# Side-chain recognition between an antibody Fv and a RelE/ParE family toxin

The surface this antibody covers is mostly helical, with a little strand and loop at its margin, and it mixes aliphatic and aromatic side chains with charged ones. It belongs to a RelE/ParE family toxin from a type II toxin-antitoxin system of Pseudomonadota.

Target sequence: MKVEFHPDALAEYEDAAHYYAECQPGLEVRFIAAVEHTLQQISDAPESWRILEEDVHWHLTRVFHYAALYTIEKDYVLIIAVMH

Starting Fv: VH: EVQLQESGPSLVKPSQTLSLTCSVTGDSFIYVYLSWIRKFPGNKLEYMGYILGGRYRYYHPSLKSRISITRDTSKNQHYLQLSSVTTEDTATYYCANGNLEYWGEGTLVTVSA VL: DIVLTQSPATLSVTPGDSVSLSCRASQSVSNYLHWYQQKSHESPRLLIKYASTLESGIPSRFSGSGSGTDFTLSINSVETEDFGMYFCQQSNSFPLTFGGGTKLEIK

Predicted complex (target, then binder):
Amino acid sequence: MKVEFHPDALAEYEDAAHYYAECQPGLEVRFIAAVEHTLQQISDAPESWRILEEDVHWHLTRVFHYAALYTIEKDYVLIIAVMH
Amino acid sequence: EVQLQESGPSLVKPSQTLSLTCSVTGDSFIYVYLSWIRKFPGNKLEYMGYILGGRYRYYHPSLKSRISITRDTSKNQHYLQLSSVTTEDTATYYCANGNLEYWGEGTLVTVSA
Amino acid sequence: DIVLTQSPATLSVTPGDSVSLSCRASQSVSNYLHWYQQKSHESPRLLIKYASTLESGIPSRFSGSGSGTDFTLSINSVETEDFGMYFCQQSNSFPLTFGGGTKLEIK
């Protein structure tokens, strides 16, 4: 299923990647890989993951304790937050 | 399914700027994180850099003074610019998603007087 | 930069042979080592990710092993479609780097 980002979620993702790059050179590589893995799981099975509210789902990244929060739309999944 | 396609001029003169476009179709999360790679004659691959979202970029240190990677989300396109090219920049240029799982077809750019 | 050294540079075999390709890193890359195939006039194709995980759609005759600095790609019973270039690539740290490649060719 197609995945789209809300602008605020994209900014959160960018900020997190930058944070990890400043913590340790190369750490952002692993963070981005963890997020991409989570997005792939959401894309593959959008209805399979935990519901926070009626139409809002979330899925946790491995290791980094960030969650992708999303809604399921008609033709796509909308990522509405990438948060700790 | 994800498809990436590079486009741009196949011939560029020394000292000019090489400009390429990557058009992306399919899952939108790959539009967020995209890399450029080039393959020199002799089968040497070089990672050039990436863009994440609208504003976070990484550039290979050897290219940092000459490279720009940008995107236009309204067109699902990413752009590579490499300034002040020499014949040593002759290569096949690829765009790929950030984990380098999906690659474009590549486009050969020759730098020649 | 992490240097990846692939050996041999060229490997000549007959279809049906089993082969191993080597990739050595100049410093540890943990399991962040990936293998690609590139045939003439084609893009690189991901075969193995994270040293040993077979990419979806890749034939099971391909396998990967190793960690740290020494990695191996194995092809059990080479088929005619397997001839081409093979590259290792590390994602432990930036810049991402590739090996110089091994050419697998028909004997």

Structures and outcomes alike are computed, so each verdict reflects a predicted interface and not a measured affinity. Numbering runs sequentially along each chain and follows no antibody scheme. Binder residues are marked heavy or light, and each mutant is made from and compared with the baseline, the best design so far.

Mutant 1. My guess is that changing heavy phenylalanine 29 to proline leaves binding about the same. In CDR-H1, the phenylalanine rests against target Val3 and Leu39 and shares a backbone hydrogen bond with Val3. Proline, which has no amide hydrogen to donate, only grazes Val3. Heavy Ile30 now packs there, perhaps compensating. The baseline stands.

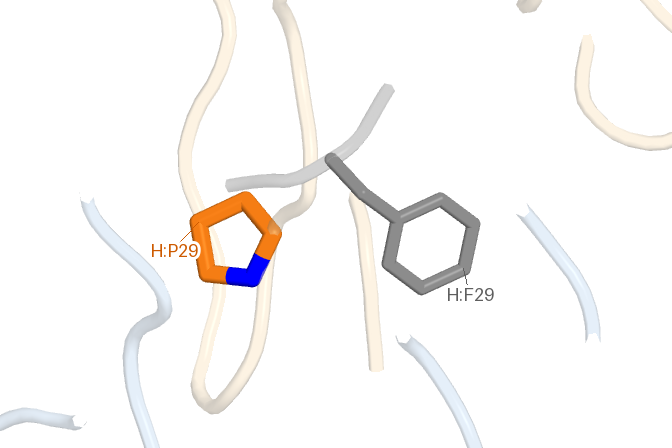
Heavy phenylalanine 29 (gray, overlaid on the new pose) to proline (orange), with no target residue, blue in other close-ups, near enough to draw. Here and below, any dashes link polar atoms that lie close in one sampled model; a bond that most other predictions lack is treated as absent in the text.

Mutant 2. The model suggests that heavy glycine 53 to tyrosine leaves affinity lower than before. This CDR-H2 glycine brushes target Leu10 and Glu14. There may be no room for a ring, but the mutant cannot be placed reliably, so the explanation is tentative. Glycine stays.

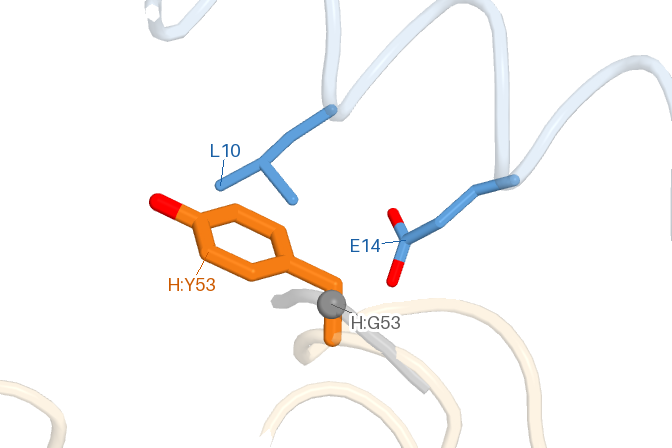
Heavy glycine 53 to tyrosine, with target Leu10 and Glu14.

Mutant 3. Against the baseline, heavy valine 32 to tyrosine is predicted to give an essentially unchanged binder. Both side chains reach from CDR-H1 to target Phe5 and Leu10. Tyrosine adds a hydrogen bond to target Glu4, and light Asn92 gains a backbone hydrogen bond with target Arg30. These bonds may merely replace ones made with water. Valine is retained.

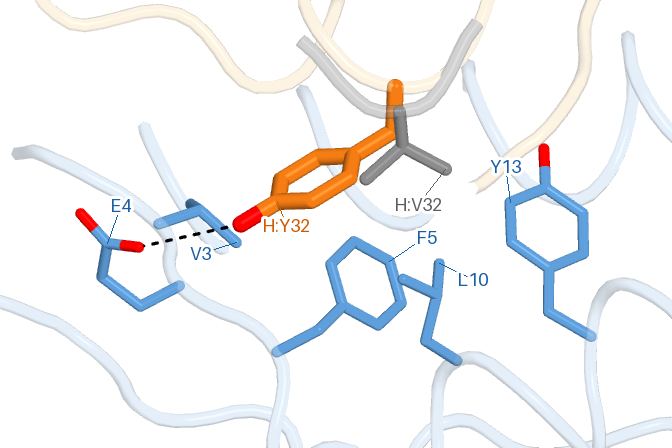
Heavy valine 32 to tyrosine, with target Glu4, Phe5 and Leu10.

Mutant 4. Judged against the baseline, heavy asparagine 99 to aspartate confers no real change in predicted binding. The CDR-H3 asparagine scarcely meets target Glu36, and aspartate puts a like charge beside it. Solvent may screen the repulsion at so loose a contact. The substitution is dropped.

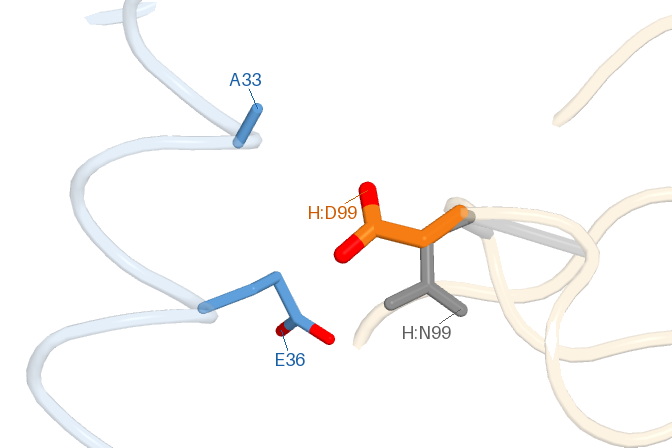
Heavy asparagine 99 to aspartate, with target Ala33 and Glu36.

Mutant 5. In modelled binding, the heavy asparagine 99 to leucine mutant is improved. Where asparagine only skims target Glu36, leucine settles on the helix at Ile32, Ala33 and Glu36. Burial of this largely nonpolar patch is the likely benefit, although neighbouring contacts also shift. Heavy Tyr50 gains packing and a hydrogen bond with target Glu28, and heavy Phe29 replaces heavy Val32 on target Phe5. Heavy Tyr33 and Leu52 lose their packing on target Glu36 and Tyr13, respectively. This mutant becomes the baseline.

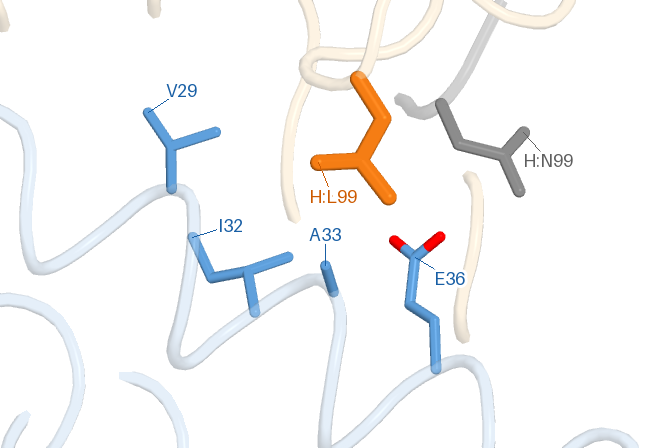
Heavy asparagine 99 to leucine, with target Ile32, Ala33 and Glu36.

Mutant 6. I expect heavy aspartate 27 to glutamate to leave binding much as it is. The CDR-H1 aspartate lightly touches target Lys2 and Val3. The longer acid also reaches Met1 and Ser43 but engages none of them firmly, while heavy Tyr50 stops packing against target Glu28. Aspartate stays.

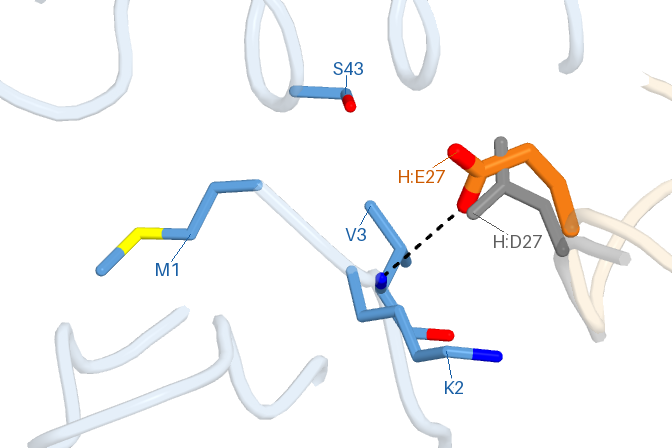
Heavy aspartate 27 to glutamate, with target Met1, Lys2, Val3 and Ser43.

Mutant 7. The model suggests that heavy tyrosine 56 to tryptophan leaves affinity roughly where it is. In CDR-H2, tyrosine lies against target Glu14 and His18 and hydrogen-bonds to Asp15. Tryptophan keeps only the His18 packing, which may therefore be the useful part. The baseline holds.

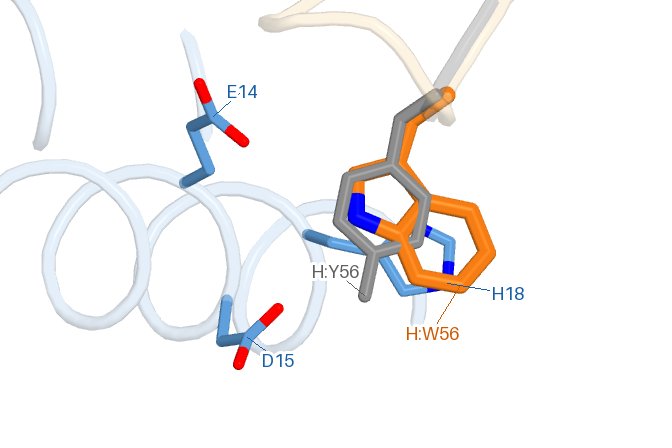
Heavy tyrosine 56 to tryptophan, with target Glu14, Asp15 and His18.

Mutant 8. Heavy arginine 55 to lysine is predicted to leave the Fv about as good a binder as the baseline. The CDR-H2 arginine forms salt bridges with target Glu14 and Asp15, whereas lysine pairs with Asp15 alone. A positive charge nearby may suffice, or the bridges may contribute little. Arginine is retained.

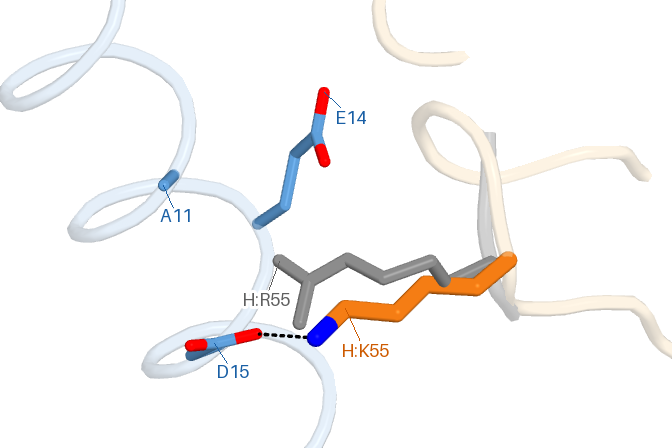
Heavy arginine 55 to lysine, with target Ala11, Glu14 and Asp15.

Mutant 9. Relative to the baseline, heavy leucine 99 to phenylalanine confers diminished predicted binding. The ring covers the same target residues, Ile32, Ala33 and Glu36, but the surroundings partly revert to their starting arrangement. Heavy Tyr50 loses its hold on target Glu28 and heavy Phe29 leaves target Phe5, while heavy Val32, Leu52 and Gly54 regain earlier contacts. A large, flat side chain plausibly seats the Fv less well than a branched one. Leucine stays.

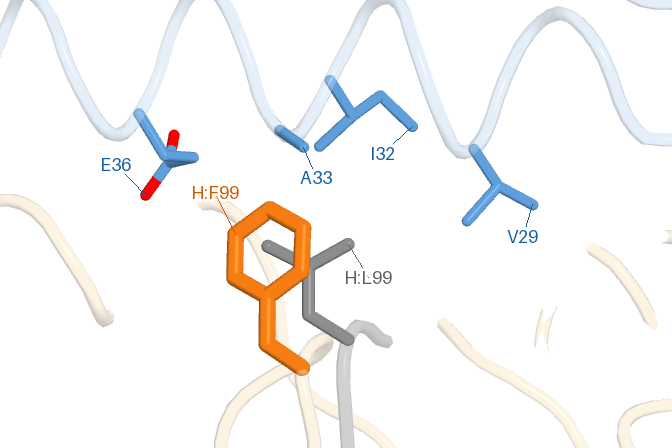
Heavy leucine 99 to phenylalanine, with target Ile32, Ala33 and Glu36.

Mutant 10. In computed binding, the heavy tyrosine 58 to asparagine mutant is improved. The CDR-H2 tyrosine has no lasting contact with the target, whereas asparagine hydrogen-bonds to target Glu28. The short amide probably places a donor where the long phenol cannot. Heavy Val32 and Tyr33 regain target Phe5 and Glu36, respectively, and heavy Tyr50 shifts its packing from target Glu28 to Ile32. Heavy Phe29 leaves target Phe5, and heavy Val32 leaves target Tyr13. The substitution joins heavy Leu99 in the baseline.

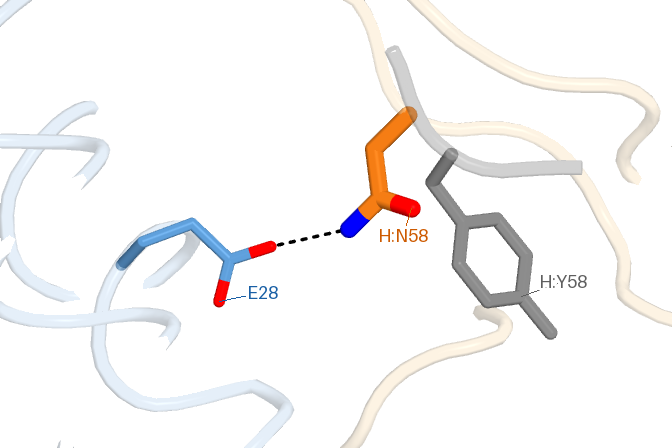
Heavy tyrosine 58 to asparagine, with target Glu28.

Mutant 11. My prediction is that light asparagine 92 to tyrosine leaves binding largely unchanged. In CDR-L3, asparagine hydrogen-bonds to target Arg30 through both backbone and side chain. Tyrosine keeps the backbone bond and lies against the arginine, apparently an even exchange. It is not carried forward.

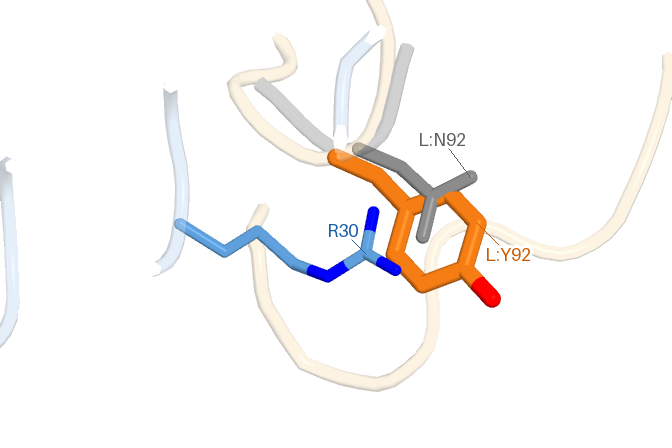
Light asparagine 92 to tyrosine, with target Arg30.

Mutant 12. The model suggests that heavy leucine 34 to asparagine leaves affinity near its previous level. Neither residue at this CDR-H1 position makes persistent contact with the target, consistent with the lack of effect. Leucine remains.

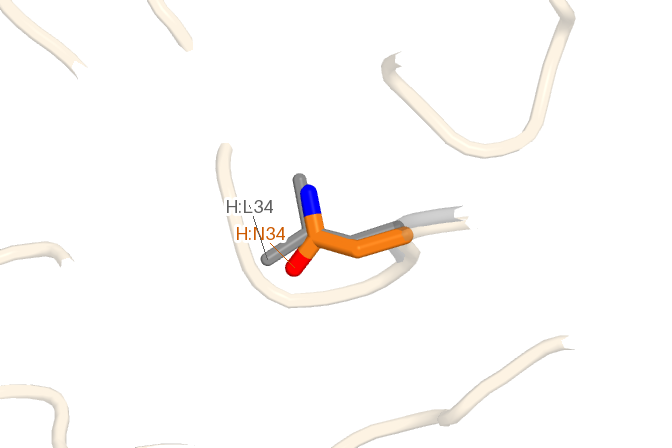
Heavy leucine 34 to asparagine, with no target residue near enough to draw.

Mutant 13. Against the baseline, heavy phenylalanine 29 to asparagine is predicted to give a comparable binder. The phenylalanine by now has no stable partner on the target, while asparagine hydrogen-bonds to target Gln40 and Ser43. Such peripheral bonds may barely repay the cost of shedding water. The baseline stands.

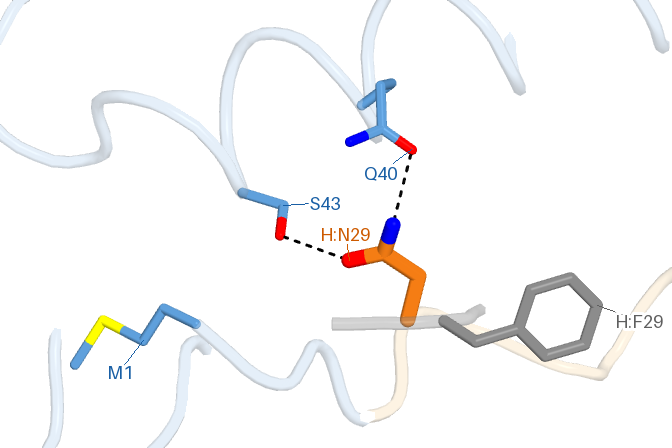
Heavy phenylalanine 29 to asparagine, with target Met1, Gln40 and Ser43.

Mutant 14. Judged against the baseline, heavy leucine 52 to methionine confers little change in expected binding. From CDR-H2, both touch target Tyr13 and Ile32, and methionine trades Glu14 for Ala17, which heavy Tyr56 gives up. Nearby packing rearranges, and heavy Glu101 approaches the like charge of target Glu36. The site seems to accept either flexible nonpolar side chain. Leucine is retained.

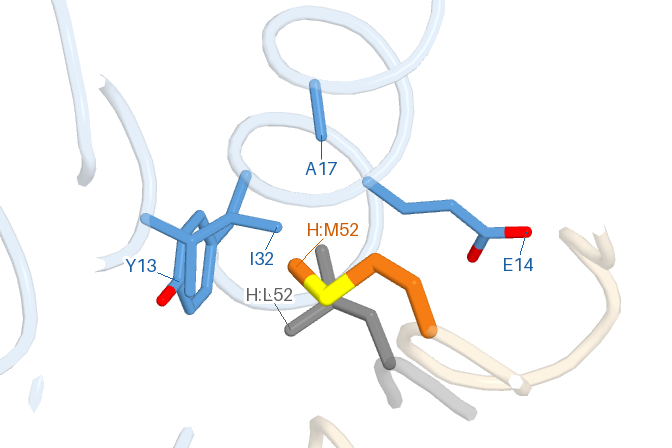
Heavy leucine 52 to methionine, with target Tyr13, Glu14, Ala17 and Ile32.

Mutant 15. In modelled binding, the heavy tyrosine 33 to phenylalanine mutant is about unchanged. Without its hydroxyl, the CDR-H1 ring keeps target Ile32 but loses Glu36. Among other shifts, light Tyr50 releases target His37, while light Phe94 gains a backbone hydrogen bond with target Pro25. Gains and losses may cancel. Tyrosine stays.

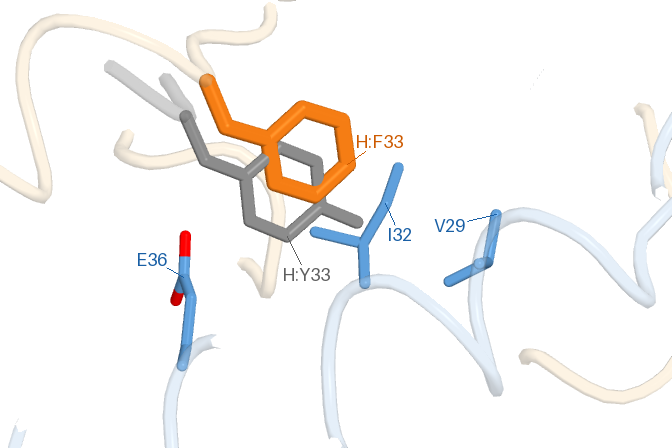
Heavy tyrosine 33 to phenylalanine, with target Val29, Ile32 and Glu36.

Mutant 16. I expect that heavy glycine 53 to methionine weakens binding. Glycine skims target Leu10 and Glu14, and methionine packs against Leu10, so the contacts alone do not explain the loss. Since tyrosine also fares worse here, the loop may need glycine's small size or backbone freedom. The substitution is dropped.

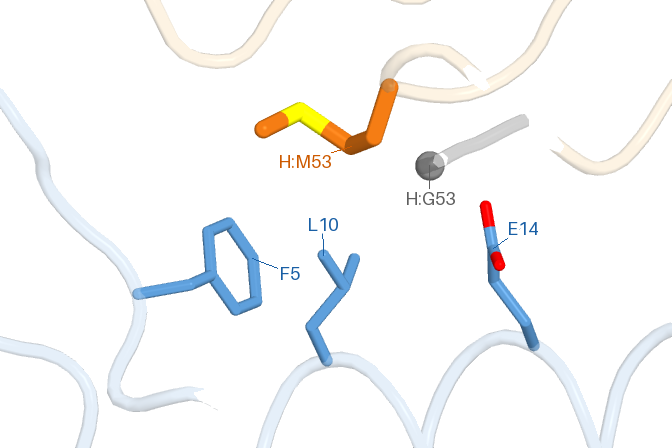
Heavy glycine 53 to methionine, with target Phe5, Leu10 and Glu14.

The best design is mutant 10, which combines heavy asparagine 99 to leucine with heavy tyrosine 58 to asparagine. It is predicted to bind far better than the starting Fv, with moderate confidence in the modelled interface.

Final Fv: VH: EVQLQESGPSLVKPSQTLSLTCSVTGDSFIYVYLSWIRKFPGNKLEYMGYILGGRYRNYHPSLKSRISITRDTSKNQHYLQLSSVTTEDTATYYCANGLLEYWGEGTLVTVSA VL: DIVLTQSPATLSVTPGDSVSLSCRASQSVSNYLHWYQQKSHESPRLLIKYASTLESGIPSRFSGSGSGTDFTLSINSVETEDFGMYFCQQSNSFPLTFGGGTKLEIK

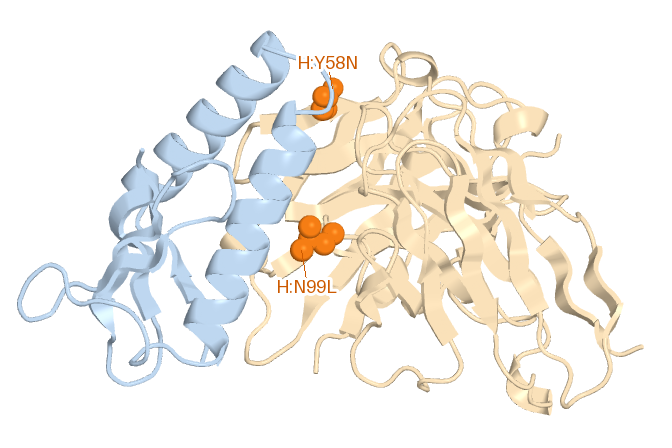
The final complex, with the target pale blue, the binder pale orange and the substituted heavy Asn58 and Leu99 as orange spheres.

For this target, the predictions favor nonpolar cover of the helical face, supported by well-placed hydrogen bonds. The clearest preferences are a branched aliphatic side chain at heavy 99, over target Ala33 and Glu36, and a short donor at heavy 58, joining heavy Tyr50 at target Glu28.

Around them, the modelled interface uses a ring at heavy 33 and leucine or methionine at heavy 52 against target Ile32, valine or tyrosine at heavy 32 against target Phe5 and Leu10, and an aromatic at heavy 56 against target His18. The backbone of heavy Gly54 bonds to target Glu14. Light Tyr32 and Asn92 hold target Arg30, light Tyr50 meets target His37, and light Leu96 covers target Val29.

The predictions disfavor bulky replacements for heavy Gly53 and phenylalanine in place of heavy Leu99. They show no clear reward for added polar contacts at the margin from heavy 29 or 32, or for a longer acid at heavy 27.